# Replacements in a nanobody against a MarR-type protein

A glutamate stands out on a helix near the end of the target, an HTH marR-type domain-containing protein. In the starting model, a lysine and an arginine from the binder, a nanobody of 123 residues, both form salt bridges with it. All structures here are predictions, and every binding outcome is computed from them rather than measured.

Target sequence: MPDSSTQSPVSSLSTYQMNDSVGYLMSRVKSVMTNLVTQRTQEELGITGTQASMLFMIAVGKCSTAAELAREYGIDASAVTRLLDRVEKRGLLSRVRSIEDRRVVRLELTDEGRALAERLPPIFRSVLDQVLDGFTPEEVGFLKSMLRRILSNYCETAGGSIT

Starting binder sequence: QVQLVESGGGLVQAGGSLRLSCTASGRGFGLIKTAWFRQAPGKERDRVSAIYVVPPGTWYHDSVKGRFTISRDNAKNTVYLQMNSLKPEDTAVYYCAAVGEDLRKPFTLNAYWGQGTQVTVSS

The predicted pose of the binder on its target:
């Protein structure tokens, strides 16, 4: 990324306090949690944390198409397809055309994929317990409330729902 | 399904007062907040005030601080916006919105909107 030497009287870069930014803190927390999940899922299941998360979304019925996963993760559908190629090659999911609309391709877990997905909640809970160690129930409740407030502001601007 | 009904709008002289009501009905909804918005002709919709459930709290846009008060009557499932010292600039359609968890669909947040109530402040 090229560095511009063009000077302004006061640089916005020097006045931005990144380490006290809510946005940066949330990004760092997300990164840490993803790394912890991936460490466990790679060792125990041979997949990344992102792949595990996608399998979980399919297993619980939150997402059933590449387009739905793309919306969930904020990436395009071709990136979802590439992430799931190895998972599909391992026999953990398959693509099935919808009976109601044959233009729709749904993602379904195989028996092996569902068995693997059943092992994910204990891993997620273990990582969450680790990162919240020492929090009181009241502090956790407050944290959840604040996160929900942020999401509620987005819900107002995104046309009425977060799905 | 949640439905919201606003009431209390009308025509009032500058300096006057109105109280808007937003009554919610329906089940299966874990409320996070209720907010009032307003939209004047040719302008974008702006948030005016909000009241939060957990923890309890209120928020006001700077243009209405000290003049508007938001409150909630849990027994009536109703949120009020008391609007005092009204100015012609407050003229708009006022909407209430309730945002919360759809308890029938896990992992889902929804916003539900009323149809709006007109507030007109004449100079």

Numbering is sequential along each chain and follows no antibody scheme. The glutamate is target Glu156. Its helix also presents Arg148, Arg149, Leu151, Ser152, Asn153 and Cys155, and leads into a tail containing Gly160 and Ile162. Each variant is built on the reference, the best design so far, and compared with it.

## p.Leu109Pro

Adding p.Leu109Pro to the binder should make binding much weaker. In the reference, Leu109 of CDR3 rests against target Leu151 and Ile162 and shares a backbone hydrogen bond with Ile162. The variant yields no reliable model of the complex. Proline lacks an amide hydrogen and restricts the backbone, so it plausibly disturbs this pairing as well as the hydrophobic fit.

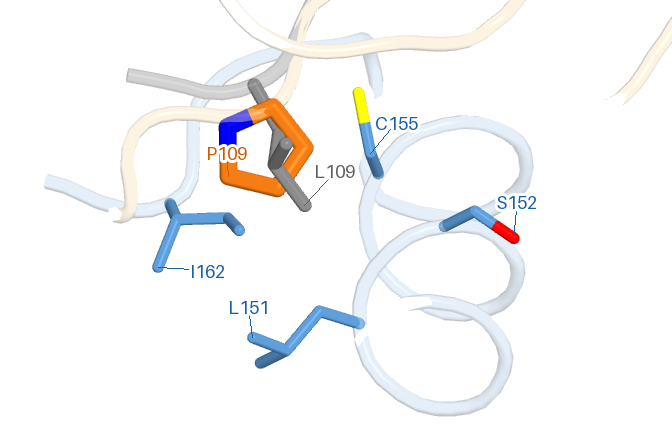
Binder p.Leu109Pro, with the old side chain in gray, the new one in orange, and target Leu151, Ser152, Cys155 and Ile162 in blue. Dashes in these pictures mark polar contacts in a single prediction; only those that persist from model to model count as bonds in the text.

## p.Ala111Glu

The prediction flags p.Ala111Glu as probably far looser than the reference. Ala111 of CDR3 lies against target Gly160, and their backbones are hydrogen bonded. With glutamate, the binder cannot be placed with confidence. A long, charged side chain may be hard to fit where the chains approach so closely, particularly near the like charge of target Glu156.

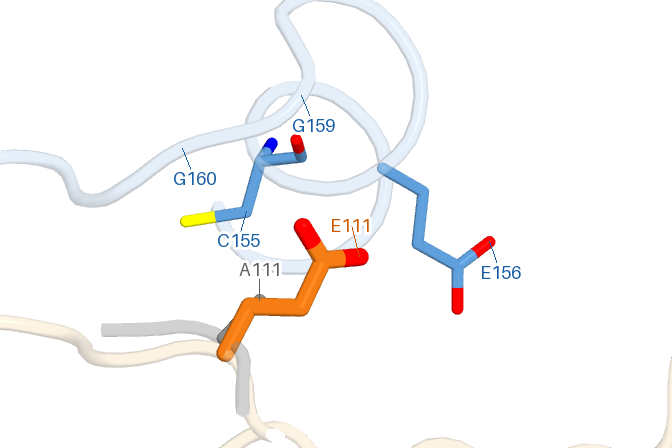
Binder p.Ala111Glu with target Cys155, Glu156, Gly159 and Gly160.

## p.Thr108Ser

As a result of p.Thr108Ser, predicted affinity toward the target is gained. Thr108 of CDR3 touches target Thr163, whereas serine makes a hydrogen bond to the backbone of target Ile162. Dropping the methyl group may let the residue settle closer to the tail. Elsewhere, binder Ile32 picks up target Ser152, and binder Ala111 loses its contacts with Gly160. Ser108 is carried forward in the new reference.

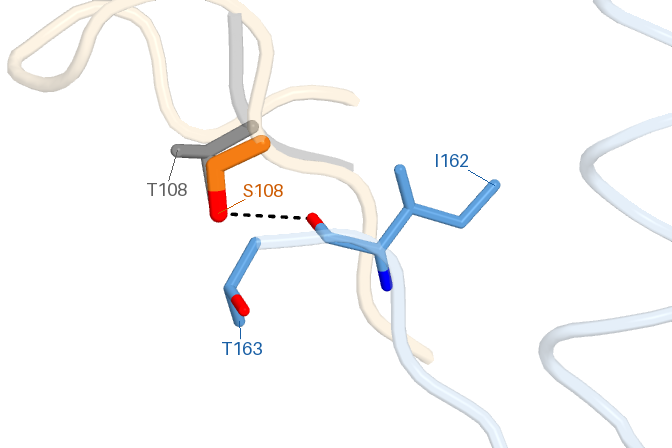
Binder p.Thr108Ser beside target Ile162 and Thr163.

## p.Phe107Leu

Against the reference, p.Phe107Leu likely loses on binding by a wide margin. Phe107 of CDR3 touches target Lys62 in the starting design but leans on target Leu151 in the current reference. The leucine variant has no dependable pose. Leucine is hydrophobic but smaller, and the loop in its present form may need the ring's bulk to stay seated.

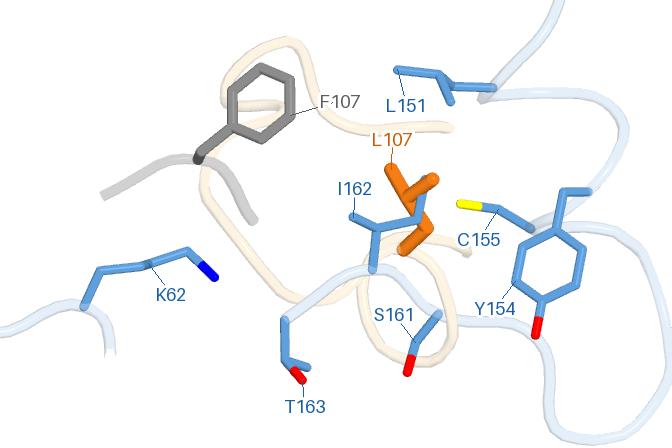
Binder p.Phe107Leu laid onto the reference pose, with target residues including Lys62, Leu151, Tyr154 and Ile162.

## p.Ile32Asn

Introducing p.Ile32Asn is expected to weaken binding greatly. Ile32 of CDR1 sits against target Arg148 and Ser152, and with asparagine the modelled complex becomes uncertain. Arginine has a nonpolar stem beneath its charged tip, and isoleucine probably covers this part of the helix better than a polar amide can.

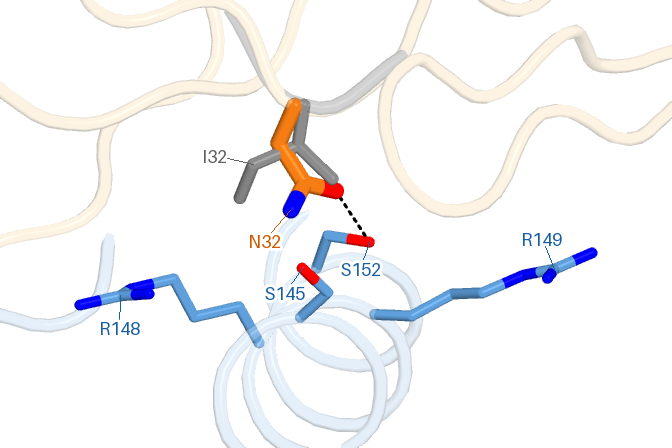
Binder p.Ile32Asn facing target Ser145, Arg148, Arg149 and Ser152.

## p.Val54Ser

In the model, p.Val54Ser is probably indistinguishable from the reference. Val54 of CDR2 reaches target Ser145 through a backbone hydrogen bond, and serine preserves it. A bond made by the main chain can survive a change of side chain, which likely explains the tie. Val54 stays.

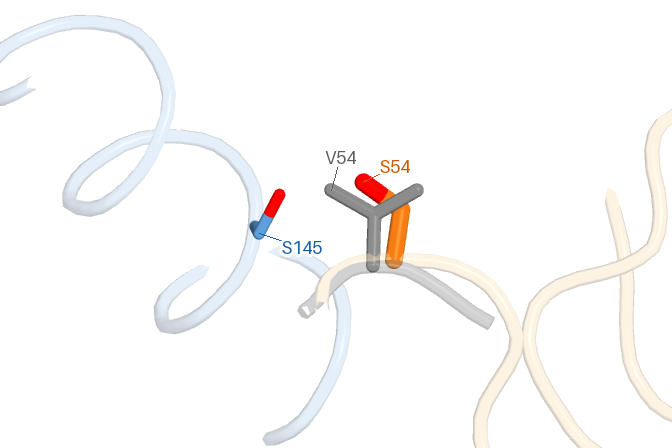
Binder p.Val54Ser next to target Ser145.

## p.Lys33His

With p.Lys33His, some computed affinity is lost. Lys33 of CDR1 forms a salt bridge with target Glu156 and hydrogen bonds with Ser152 and Asn153. Histidine bonds to Ser152 and Glu156, but the salt bridge disappears, and both this position and binder Arg47 let go of Asn153.

New contacts, including backbone bonds from CDR3 to target Gly160 and Ser161, do not compensate. The shorter, mostly neutral histidine seems a poor substitute for lysine's reach and charge.

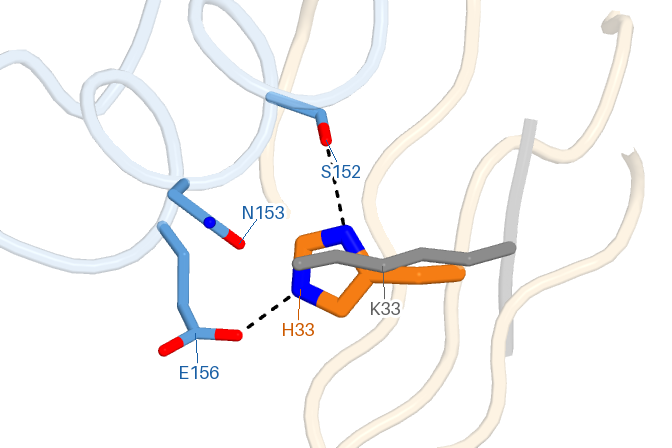
Binder p.Lys33His with target Ser152, Asn153 and Glu156.

## p.Leu109Phe

Compared with the reference, p.Leu109Phe likely loses on predicted binding. Binder Leu109 now nestles among target Leu151, Cys155 and Ile162. Phenylalanine keeps Leu151 and Ile162, including the backbone bond, but trades Cys155 for Arg148. Binder Val99 also leaves Cys155, and binder Phe107 shifts from Leu151 to Lys62. The ring appears to fit only by displacing its neighbours, so shape may matter as much as hydrophobicity here.

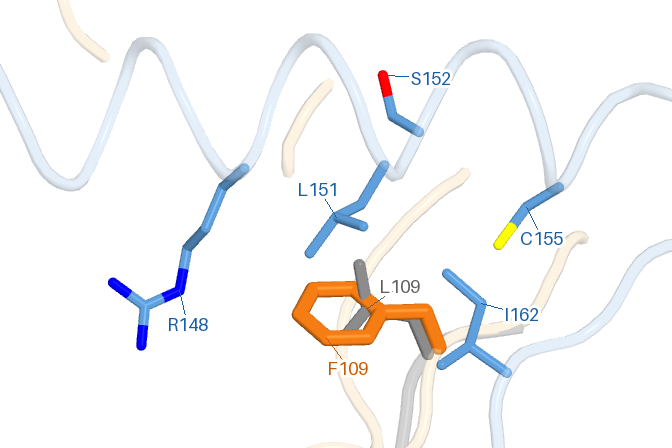
Binder p.Leu109Phe among target Arg148, Leu151, Ser152, Cys155 and Ile162.

## p.Tyr52Gln

Making the replacement p.Tyr52Gln should leave binding far weaker. Tyr52 of CDR2 lies against target Arg149, and the glutamine variant gives no trustworthy bound arrangement. An aromatic ring offers arginine a broad, flat face, which a flexible amide probably cannot reproduce.

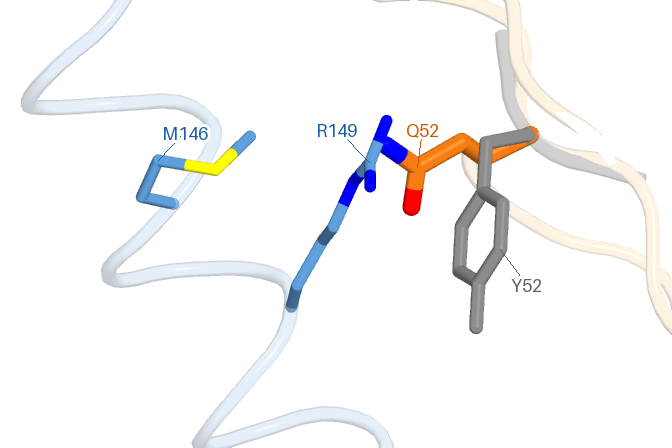
Binder p.Tyr52Gln laid onto the reference pose, near target Met146 and Arg149.

## p.Ile32Glu

The prediction marks p.Ile32Glu as probably much looser than the reference. Glutamate keeps the contact that binder Ile32 makes with target Arg148 and adds a salt bridge, but it gives up Ser152. Contacts in CDR3 also shift, with binder Phe107 leaving target Leu151.

Binder Glu101 pairs with Arg148 from the start, so another acid may add little while being costly to shield from water. Together with the asparagine result, this suggests that position 32 needs a nonpolar side chain.

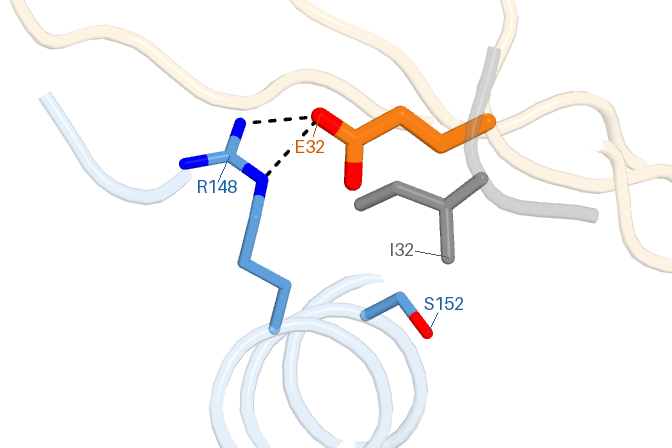
Binder p.Ile32Glu beside target Arg148 and Ser152.

## p.Tyr52Phe

As a result of p.Tyr52Phe, predicted affinity is neither gained nor lost. Phenylalanine meets target Arg149 as tyrosine does. Binder Val54 gains a contact with target Ser145, while binder Arg47 loses its hydrogen bond to Asn153. Read alongside the glutamine variant, this points to the ring as the useful part and the hydroxyl as dispensable. The reference keeps Tyr52.

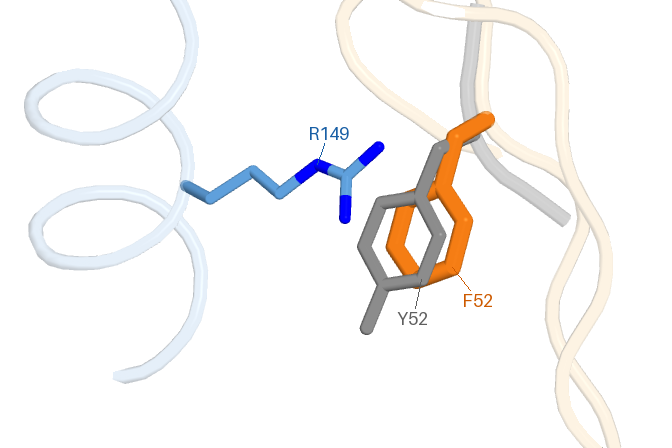
Binder p.Tyr52Phe against target Arg149.

## p.Pro106Phe

Against the reference, p.Pro106Phe likely wins on binding. Pro106 of CDR3 touches only Lys62, in a separate stretch of the target. Phenylalanine spreads across Val60, Gly61 and Lys62. The larger ring probably covers surface that proline cannot reach, and removing proline may also free the loop to adjust. Phe106 joins Ser108 in the reference.

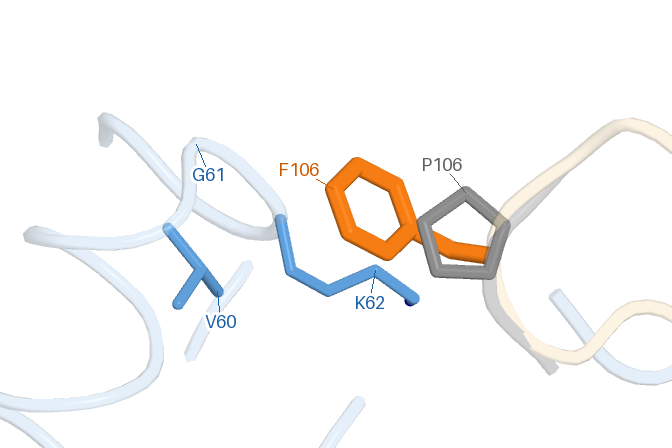
Binder p.Pro106Phe with target Val60, Gly61 and Lys62.

## p.Ala111Val

Adding p.Ala111Val should make binding weaker. In this reference, binder Ala111 touches target Cys155. Valine keeps that contact and reaches Gly160, and binder Asn110 meets target Ser161, but binder Phe106 loses Gly61. The branched side chain may nudge CDR3 out of position, at a cost that the added contacts do not repay.

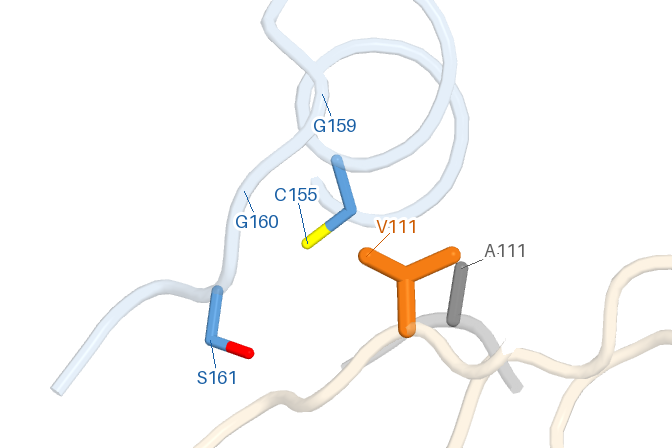
Binder p.Ala111Val near target Cys155, Gly159, Gly160 and Ser161.

## p.Phe107Leu on the Phe106 background

This time the prediction flags p.Phe107Leu as probably tighter than the reference. Binder Phe107 contacts target Leu151 and Ile162, while leucine keeps only Ile162. Binder Lys105 gains a hydrogen bond to the backbone of target Val60, although binder Val54 loses its bond to Ser145 and binder Leu109 moves off Cys155.

The same replacement is strongly disfavored beside Pro106, and position 106 is the only sequence difference between the two backgrounds. Phe106 may anchor the loop well enough that a smaller neighbour becomes an advantage, though the contacts alone do not settle this. Leu107 is carried forward.

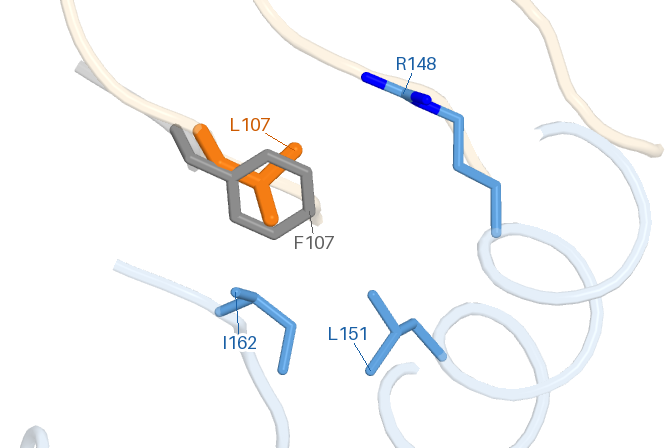
Binder p.Phe107Leu with target Arg148, Leu151 and Ile162.

## p.Ala111Ile

With p.Ala111Ile, a great deal of predicted affinity is lost. Binder Ala111 touches target Cys155, and isoleucine extends to Glu156 and Gly160 as well. Binder Leu109 regains Cys155, but Lys105 loses its bond to target Val60, Phe106 leaves Gly61, and Ile32 leaves Ser152. As with valine, extra bulk here seems to pull the binder away from contacts elsewhere. Ala111 stays.

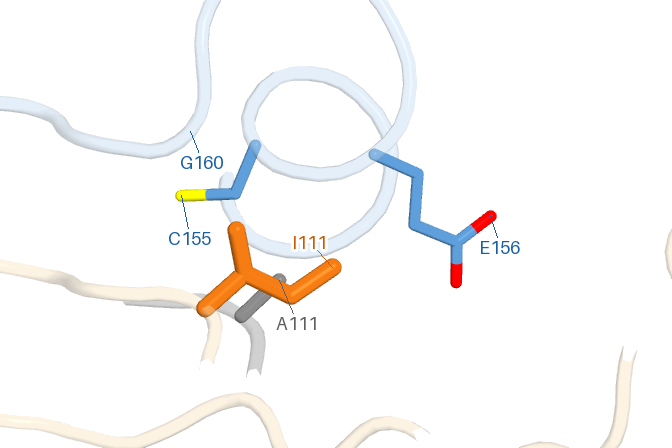
Binder p.Ala111Ile beside target Cys155, Glu156 and Gly160.

## The resulting design

The best design overall is p.Pro106Phe + p.Phe107Leu + p.Thr108Ser, with all its changes adjacent in CDR3. Its interface is modelled with confidence, and it is predicted to bind far better than the starting nanobody.

Final binder sequence: QVQLVESGGGLVQAGGSLRLSCTASGRGFGLIKTAWFRQAPGKERDRVSAIYVVPPGTWYHDSVKGRFTISRDNAKNTVYLQMNSLKPEDTAVYYCAAVGEDLRKFLSLNAYWGQGTQVTVSS

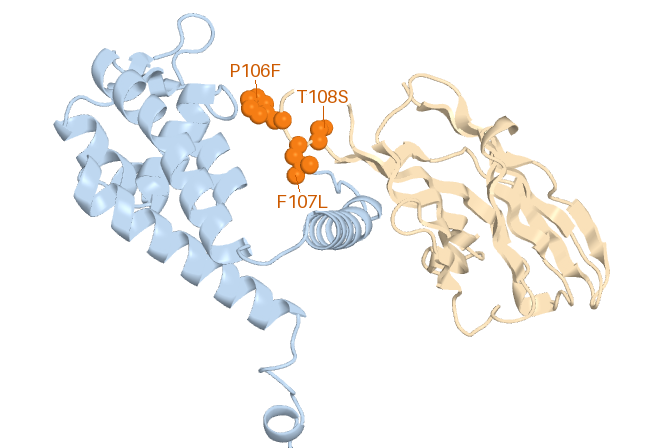
The whole final complex, with the target in pale blue, the binder in pale orange, and side chains that differ from the start as orange spheres.

## What this target wants from a binder

Along the target helix, the predictions favor a long, positive side chain at binder position 33 for Glu156, a nonpolar one at 32 near Ser152, and an aromatic ring at 52 against Arg149. Position 54 accepts valine or serine. Binder Arg47, Glu101 and Pro55 also contact this helix, at Glu156, Arg148 and Phe142 respectively, but their importance is untested.

In CDR3, the predictions favor leucine at 109 against target Leu151 and Ile162, with its backbone free to pair with the tail. They also favor serine over threonine at 108 and phenylalanine at 106 across target Val60 to Lys62. Leucine at 107 is preferred only once Phe106 is present. Position 111, beside target Cys155, does best as alanine, the smallest residue tried there.

The modelled outcomes argue against asparagine or glutamate at 32, histidine at 33, losing the ring at 52, proline or phenylalanine at 109, and added bulk at 111. A new salt bridge or a wider contact at one position is not enough when the rest of the interface fits less well.